# A minibinder for a lipocalin-like protein from Simonsiella muelleri

A single lysine stands among the aspartates and glutamate of one loop in the target, a lipocalin-like domain-containing protein from Simonsiella muelleri. That acidic loop, a short helix and several strands form the site addressed by a helical binder of 69 residues. All structures here, and the direction of every change in binding, come from computation and have not been checked by measurement.

Target sequence: MVKNFTLLTLFSVLLTACGTPSTSSSNTPKNTRLTESHFLGKWLITEGSTPACQEITTFLPNRTWIISSNKSRTAGIWSFNDKTQKLTMQFTSSNLQANCEGDKLDANDFNQIKGIDAVHAVRVTPQGLFVETLDANGKPNNDSYHLQKLP

Starting binder sequence: MEASRRRAGSLSEIRAEVDAIFATSPDADEALERAQELVRERVGPRMRRDVLVLVDVLVREWAERRARR

Modelled complex:
Amino acid sequence: MVKNFTLLTLFSVLLTACGTPSTSSSNTPKNTRLTESHFLGKWLITEGSTPACQEITTFLPNRTWIISSNKSRTAGIWSFNDKTQKLTMQFTSSNLQANCEGDKLDANDFNQIKGIDAVHAVRVTPQGLFVETLDANGKPNNDSYHLQKLP
Amino acid sequence: MEASRRRAGSLSEIRAEVDAIFATSPDADEALERAQELVRERVGPRMRRDVLVLVDVLVREWAERRARR
Repeated sequence: MVKNFTLLTLFSVLLTACGTPSTSSSNTPKNTRLTESHFLGKWLITEGSTPACQEITTFLPNRTWIISSNKSRTAGIWSFNDKTQKLTMQFTSSNLQANCEGDKLDANDFNQIKGIDAVHAVRVTPQGLFVETLDANGKPNNDSYHLQKLP
Repeated sequence: MEASRRRAGSLSEIRAEVDAIFATSPDADEALERAQELVRERVGPRMRRDVLVLVDVLVREWAERRARR
């Protein structure tokens, strides 16, 4: 029986560094890897939401996604890629009703975005998730928002 | 009715201003960045997501037309 097994644990961490960077990763040591199940449920989009006007996005297990604000309902499909850590949301339908600001899409504008994949980078925050929509070059498109989980 | 009159709600007006950006931009990357910044400044957070997807489509179509010339 050796009393120095604690030192062996230190050396085991070094052995895992060849493929499993758990202690001194050179990438993003505090990143939490997301899975598809992390998205399920209802989320408040905090930017622009007030008690009188909440913008809610809902991710359902059947890959359906819904965003609502006042009378406006827009729906689509979603997926999450574990390897790239990217969230994809695609618009499929809208009731074209006004949101809390009185704005609505016209049918022609919605038809141009219908079926287009909107790709997002996502990371975990203390309050929920931070989402950045990416452009065709994979860069943030100046649309980022926080999701706060709802009960 | 008057709540969105600060101009920030008209998608037709945004498309006209995006076209002006296209006319003055040297390439698609700059046109995209300028148009995205315009939308962020003029469109409220609730509509912005849809409008930014529309802008991405419009820049792509513009770049294709430009490449054919």

The lysine is the target's K104. Each design makes replacements in the baseline, the best binder so far, and is compared with it.

## The hydrophobic patch

The first design makes the replacement D50E in binder helix 3, where the aspartate lies against the target's F91 and L105. The predicted effect is positive. Glutamate keeps those contacts and also reaches the target's I113. The charge is unchanged, so the extra methylene probably helps by covering more of this nonpolar patch. D50E enters the baseline.

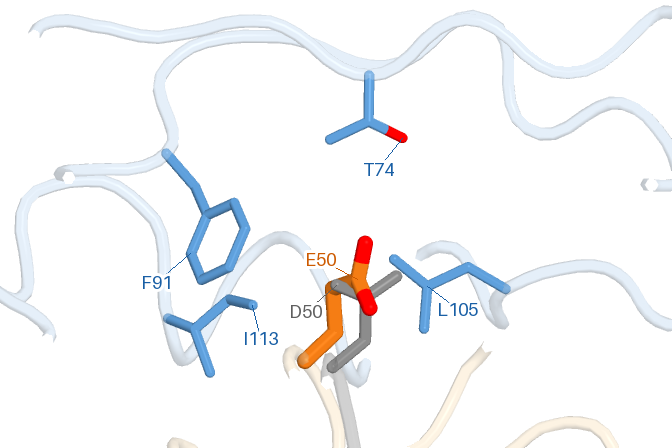
D50E beside the target's T74, F91, L105 and I113, with the old side chain gray, the new one orange and target residues blue. These views use one predicted model apiece and draw its polar contacts as dashes; the description keeps to bonds found in a majority of the models.

## The acidic loop and the edge around target D135

The next design combines Q36Y, M47H and R48I. In binder helix 2, Q36 hydrogen-bonds to the target's D135 and touches its N141. The binder's loop residue M47 rests on target D103, K104 and L105, while R48 in helix 3 only grazes target D143. Predicted affinity is much lower, and no reliable bound arrangement emerges. Losing methionine's flexible fit along the loop could matter, but any of the replacements could be responsible. None is kept.

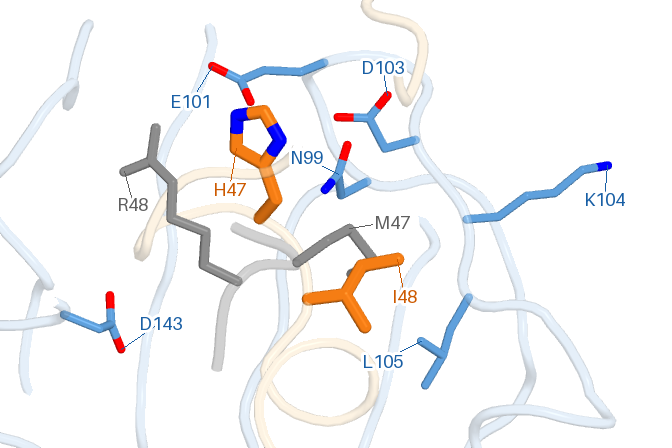
M47H and R48I, laid onto the earlier design's pose, near the target's N99, E101, D103, K104, L105 and D143.

D29R, L32I and G44N come together. In binder helix 2, D29 hydrogen-bonds to target N137 and L32 leans on target D135; G44, in the following loop, brushes target E101 and D103. The predicted effect is strongly negative, and the baseline stands. The complex is too uncertain to show new contacts. A charge reversal, a β-branched residue in a helix and the loss of a flexible glycine are all plausible causes.

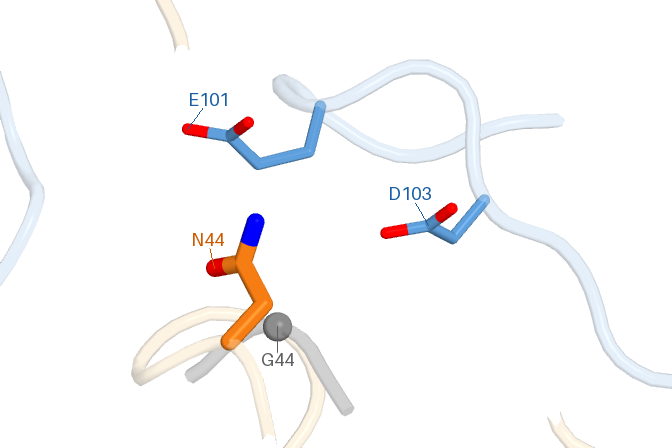
G44N near the target's E101 and D103.

Another design joins Q36N, G44Q and L52D. The binder's Q36 and G44 have the contacts just described, and L52 in helix 3 lies against target D143. Predicted affinity falls far below the baseline, so the design is dropped. With no dependable placement of the binder, the reason is conjecture: L52D would put one carboxylate beside another, though the other replacements may contribute.

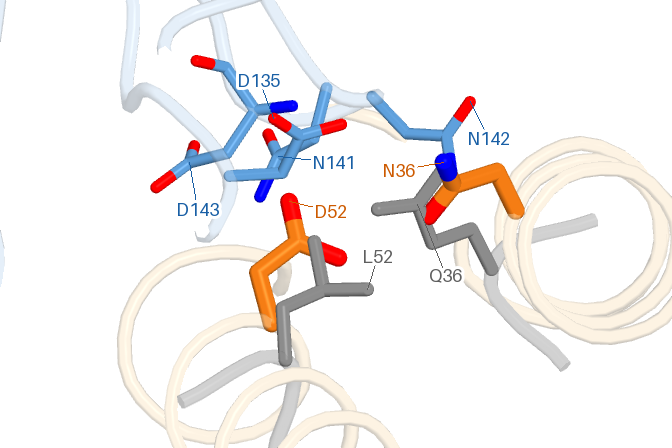
L52D and Q36N near the target's D135, N141, N142 and D143.

## The start of helix 1 and the chain end

G9R, L11S and D56E form one design. The binder's G9, just before helix 1, skims target D103, K104 and L105. L11 makes a backbone hydrogen bond to target D109, and D56 in helix 3 touches target D135. Predicted affinity is much higher, and all three replacements are carried forward.

The binder's R9 forms a salt bridge with target D103 and a hydrogen bond to the backbone of target E101. Both R9 and S11 pair backbone to backbone with the target's K104. S11 also hydrogen-bonds to target D109 and the backbone of D106, and touches L105. Binder E56 still meets target D135 and adds a hydrogen bond to the backbone of A136. A small polar residue at the helix start may let the main chains approach while arginine complements the loop's charge, but this design cannot apportion the credit.

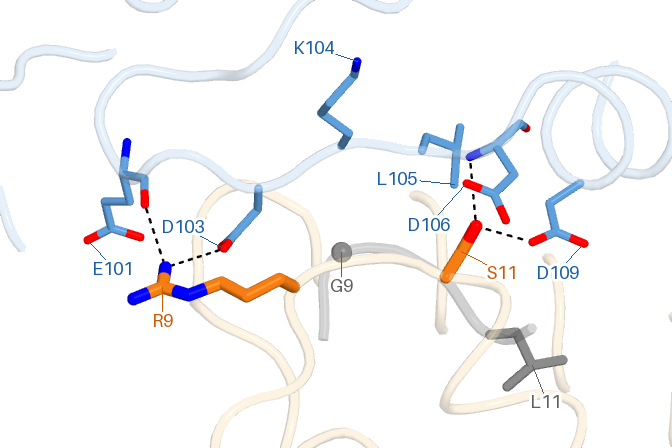
L11S and G9R beside the target's E101, D103, K104, L105, D106 and D109.

R69A shortens the binder's C-terminal residue, which has no lasting contact with the target. The predicted effect is neutral. Alanine is equally detached, which likely explains the indifference, and the baseline keeps arginine.

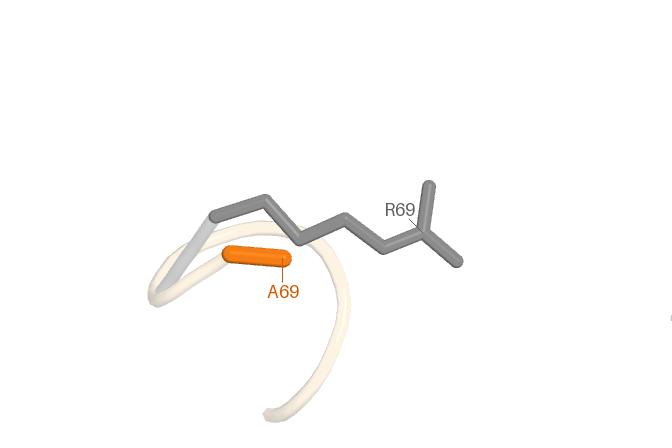
R69A, with no target residue close enough to be drawn.

S10N alters the loop residue just before binder helix 1, in glancing contact with target K104 and D106. Predicted affinity is higher. Asparagine touches the same residues just as lightly, but the binder's S12 now rests against target D106. The benefit may therefore be indirect, through a small adjustment of the helix start. S10N joins the baseline.

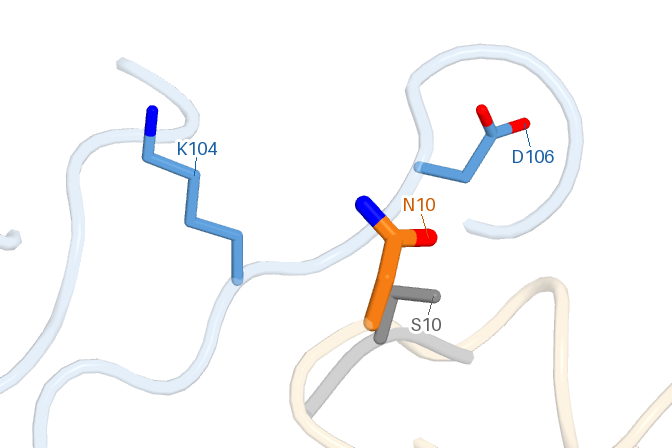
S10N near the target's K104 and D106.

## Helix 3 and its neighbors

R49E reverses a charge in binder helix 3, where arginine forms a salt bridge with target E55 and lies against target Y145. The predicted effect is strongly negative. No trustworthy complex is obtained, but repulsion from the target's E55, or the cost of burying a carboxylate, is a reasonable explanation. R49 stays.

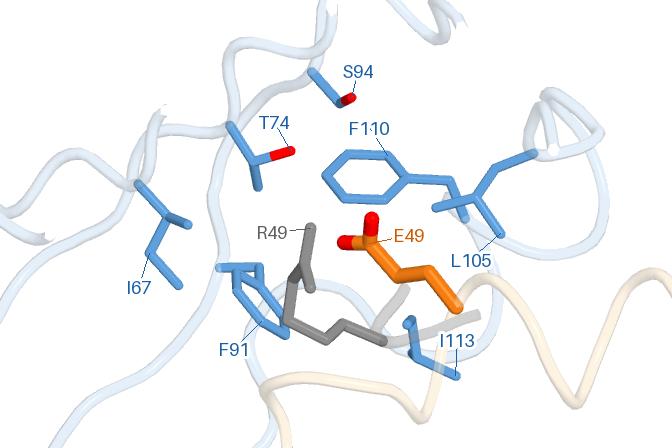
R49E with the target's I67, T74, F91, S94, L105, F110 and I113.

The next design carries S11D, V53M and L54E. The binder's S11 holds its hydrogen bonds to target K104, D106 and D109. In helix 3, V53 contacts target I113 and I116, and L54 contacts target D109, Q112 and I113. Predicted affinity is far lower, and the binding mode becomes uncertain. Both new acids would sit near the target's D109, and methionine might crowd the isoleucines, but these effects cannot be separated. The baseline is unchanged.

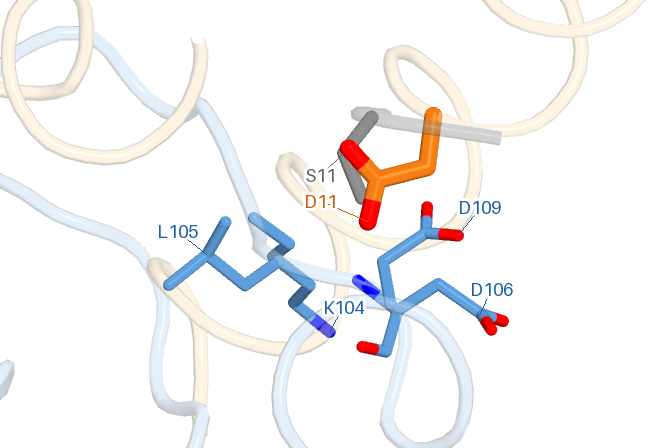
S11D, laid onto the earlier design's pose, beside the target's K104, L105, D106 and D109.

R49L returns to the binder arginine that meets target E55 and Y145. Predicted affinity is about the same. Leucine gives up those contacts and settles against target F91, so nonpolar packing may compensate for the salt bridge. This suggests that R49E suffers more from gaining a negative charge than from losing a positive one. The baseline retains R49.

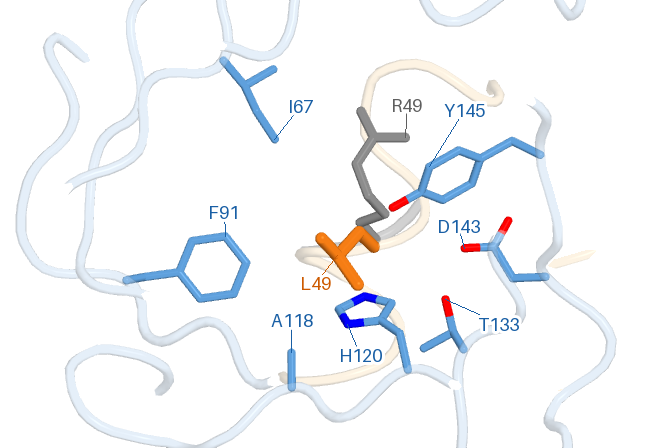
R49L among the target's I67, F91, A118, H120, T133, D143 and Y145.

E61Q removes a charge farther along binder helix 3, where glutamate hydrogen-bonds to target Q112. The predicted effect is negligible, and the replacement is not adopted. Glutamine only brushes that residue, suggesting that the hydrogen bond is worth little.

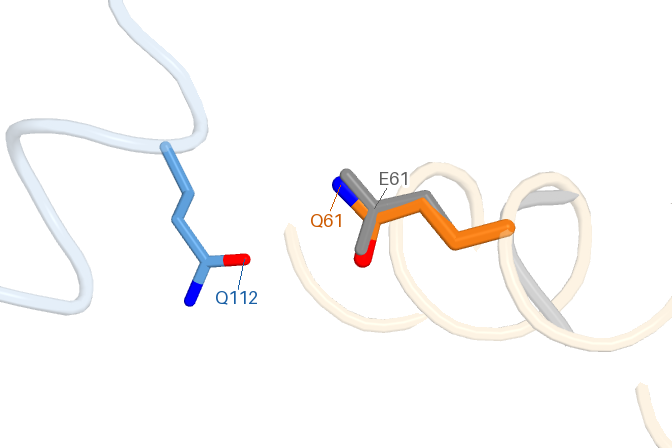
E61Q near the target's Q112.

E61D keeps the charge but shortens the same partner of target Q112. Predicted affinity holds level, and E61 remains. Aspartate makes no persistent contact with the target, further evidence that this bond is dispensable, perhaps because water can substitute for it.

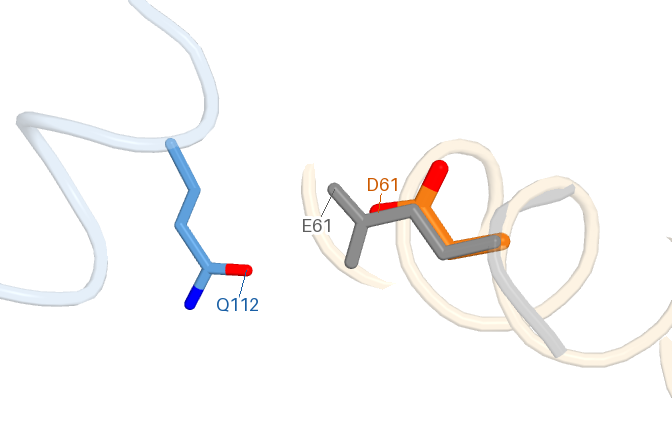
E61D near the target's Q112.

## The two flanks of the site

N10K, S11K and V51E are combined. The binder's N10 grazes target K104 and D106, S11 hydrogen-bonds to those residues and D109, and V51 in helix 3 lightly touches target L105. The predicted effect is strongly negative, with no credible docking of the binder, and the design is set aside. Lysines might seem suited to an acidic loop, but one at position 11 may be too large for the close backbone approach. The accompanying replacements leave that unproven.

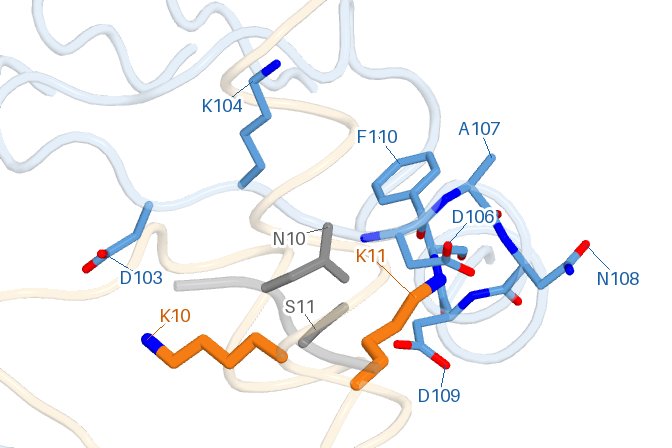
S11K and N10K, laid onto the earlier design's pose, near the target's D103, K104, D106 and D109.

R7N, R48H and L52E span both flanks. The binder's R7, in the loop before helix 1, forms a salt bridge with target E101; R48 grazes target D143 and L52 rests against it. Predicted affinity is much lower, so none is retained.

Binder N7 loses steady contact with the target, H48 hydrogen-bonds to target D143, and E52 shifts to target N141. Elsewhere, binder P45 gains contact with target E47, while binder Q36 leaves target N141 and binder E56 loses its bond to target A136. The lost salt bridge and an added acid near the target's D143 probably outweigh the new contacts, though neither is tested alone.

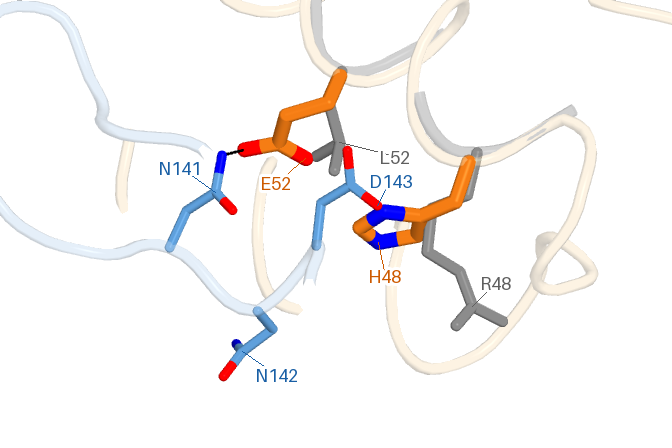
L52E and R48H near the target's N141, N142 and D143.

S11T adds a methyl group to the binder serine that engages target K104, L105, D106 and D109. The predicted effect is negative, and serine stays. Threonine retains contact only with D109, including a hydrogen bond. The binder's S12 also loses its contacts with target D106 and D109, and binder E61 its bond to target Q112. New contacts from binder Q36 to target D135 and binder R49 to target I67 do not appear to compensate. The branch probably obstructs the close fit against the loop, supporting a real role for serine.

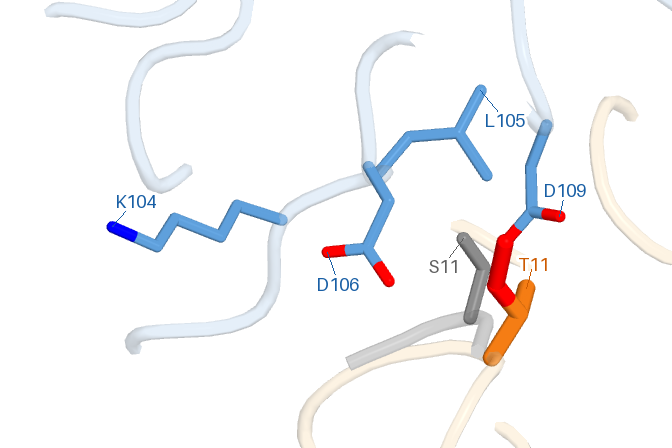
S11T beside the target's K104, L105, D106 and D109.

E56H replaces a binder glutamate that touches target D135 and A136, hydrogen-bonding to the latter's backbone while sitting close to the former's like charge. Predicted affinity is essentially unchanged. Histidine touches both residues without the hydrogen bond, and binder E61 loses its bond to target Q112. Relief of repulsion may offset these losses. The baseline keeps E56.

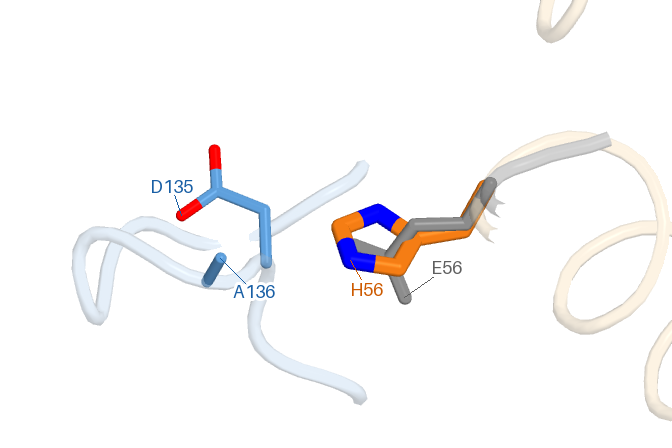
E56H beside the target's D135 and A136.

## The loop before helix 3

R46I replaces a well-connected binder arginine. It hydrogen-bonds to the backbones of target E47, G48 and C53, forms a salt bridge with target E55, and touches target N99 and E101. The predicted effect is neutral, and R46 is retained. Isoleucine lies against target E55, S69, N99 and E101, while binder P45 gains contact with target G48 and binder R49 with target I45. Packing may replace polar bonds whose net value is modest once the cost of shedding water is paid.

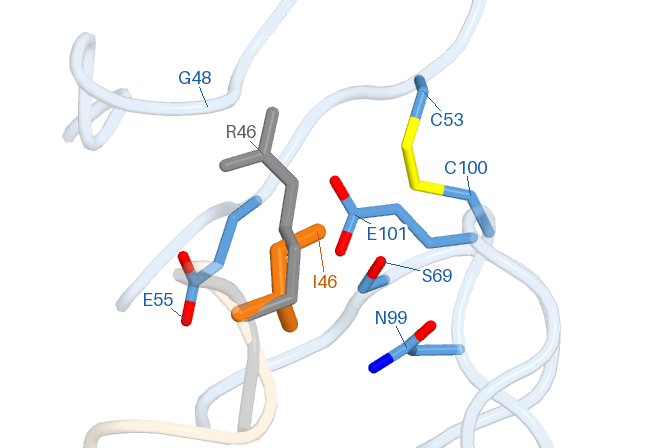
R46I among the target's G48, C53, E55, S69, N99, C100 and E101.

## The whole interface

The best design carries G9R, S10N, L11S, D50E and D56E. Its predicted affinity is much higher than that of the starting binder, and its interface is modelled with confidence.

Final binder sequence: MEASRRRARNSSEIRAEVDAIFATSPDADEALERAQELVRERVGPRMRREVLVLVEVLVREWAERRARR

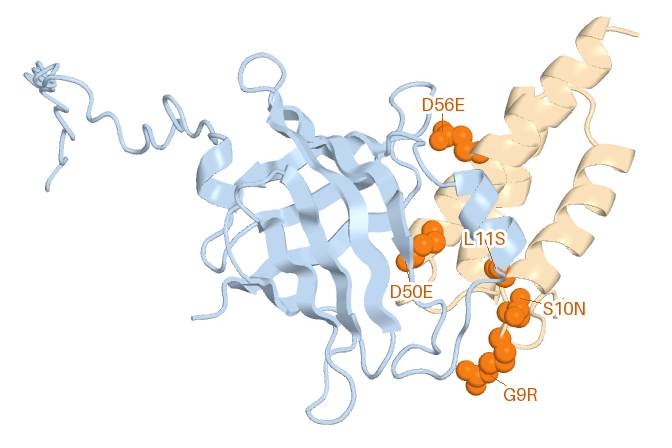
The final complex, with the target pale blue, the binder pale orange and side chains that differ from the start shown as orange spheres.

The predictions favor a binder whose first helix begins tight against target residues K104 to D109, with backbone pairing to K104. That means serine at binder position 11, where even threonine is unfavorable, and asparagine over serine at 10. Arginines at 7 and 9 suit the acidic loop, although neither is tested alone.

Against the target's F91, L105, I113 and I116, they favor the reach of glutamate over aspartate at binder position 50. Nonpolar M47, V53, L54 and V57 complete this surface in the model, though their individual contributions are unknown. Binder positions 46 and 49 accept either arginine or the nonpolar residue tried, isoleucine and leucine respectively, while 56, 61 and 69 show some latitude.

The clearest things to avoid are glutamate at binder position 49 and branching at 11. Acids at 11, 52 and 54, and lysine at 11, are also suspect, but that evidence comes only from combined replacements.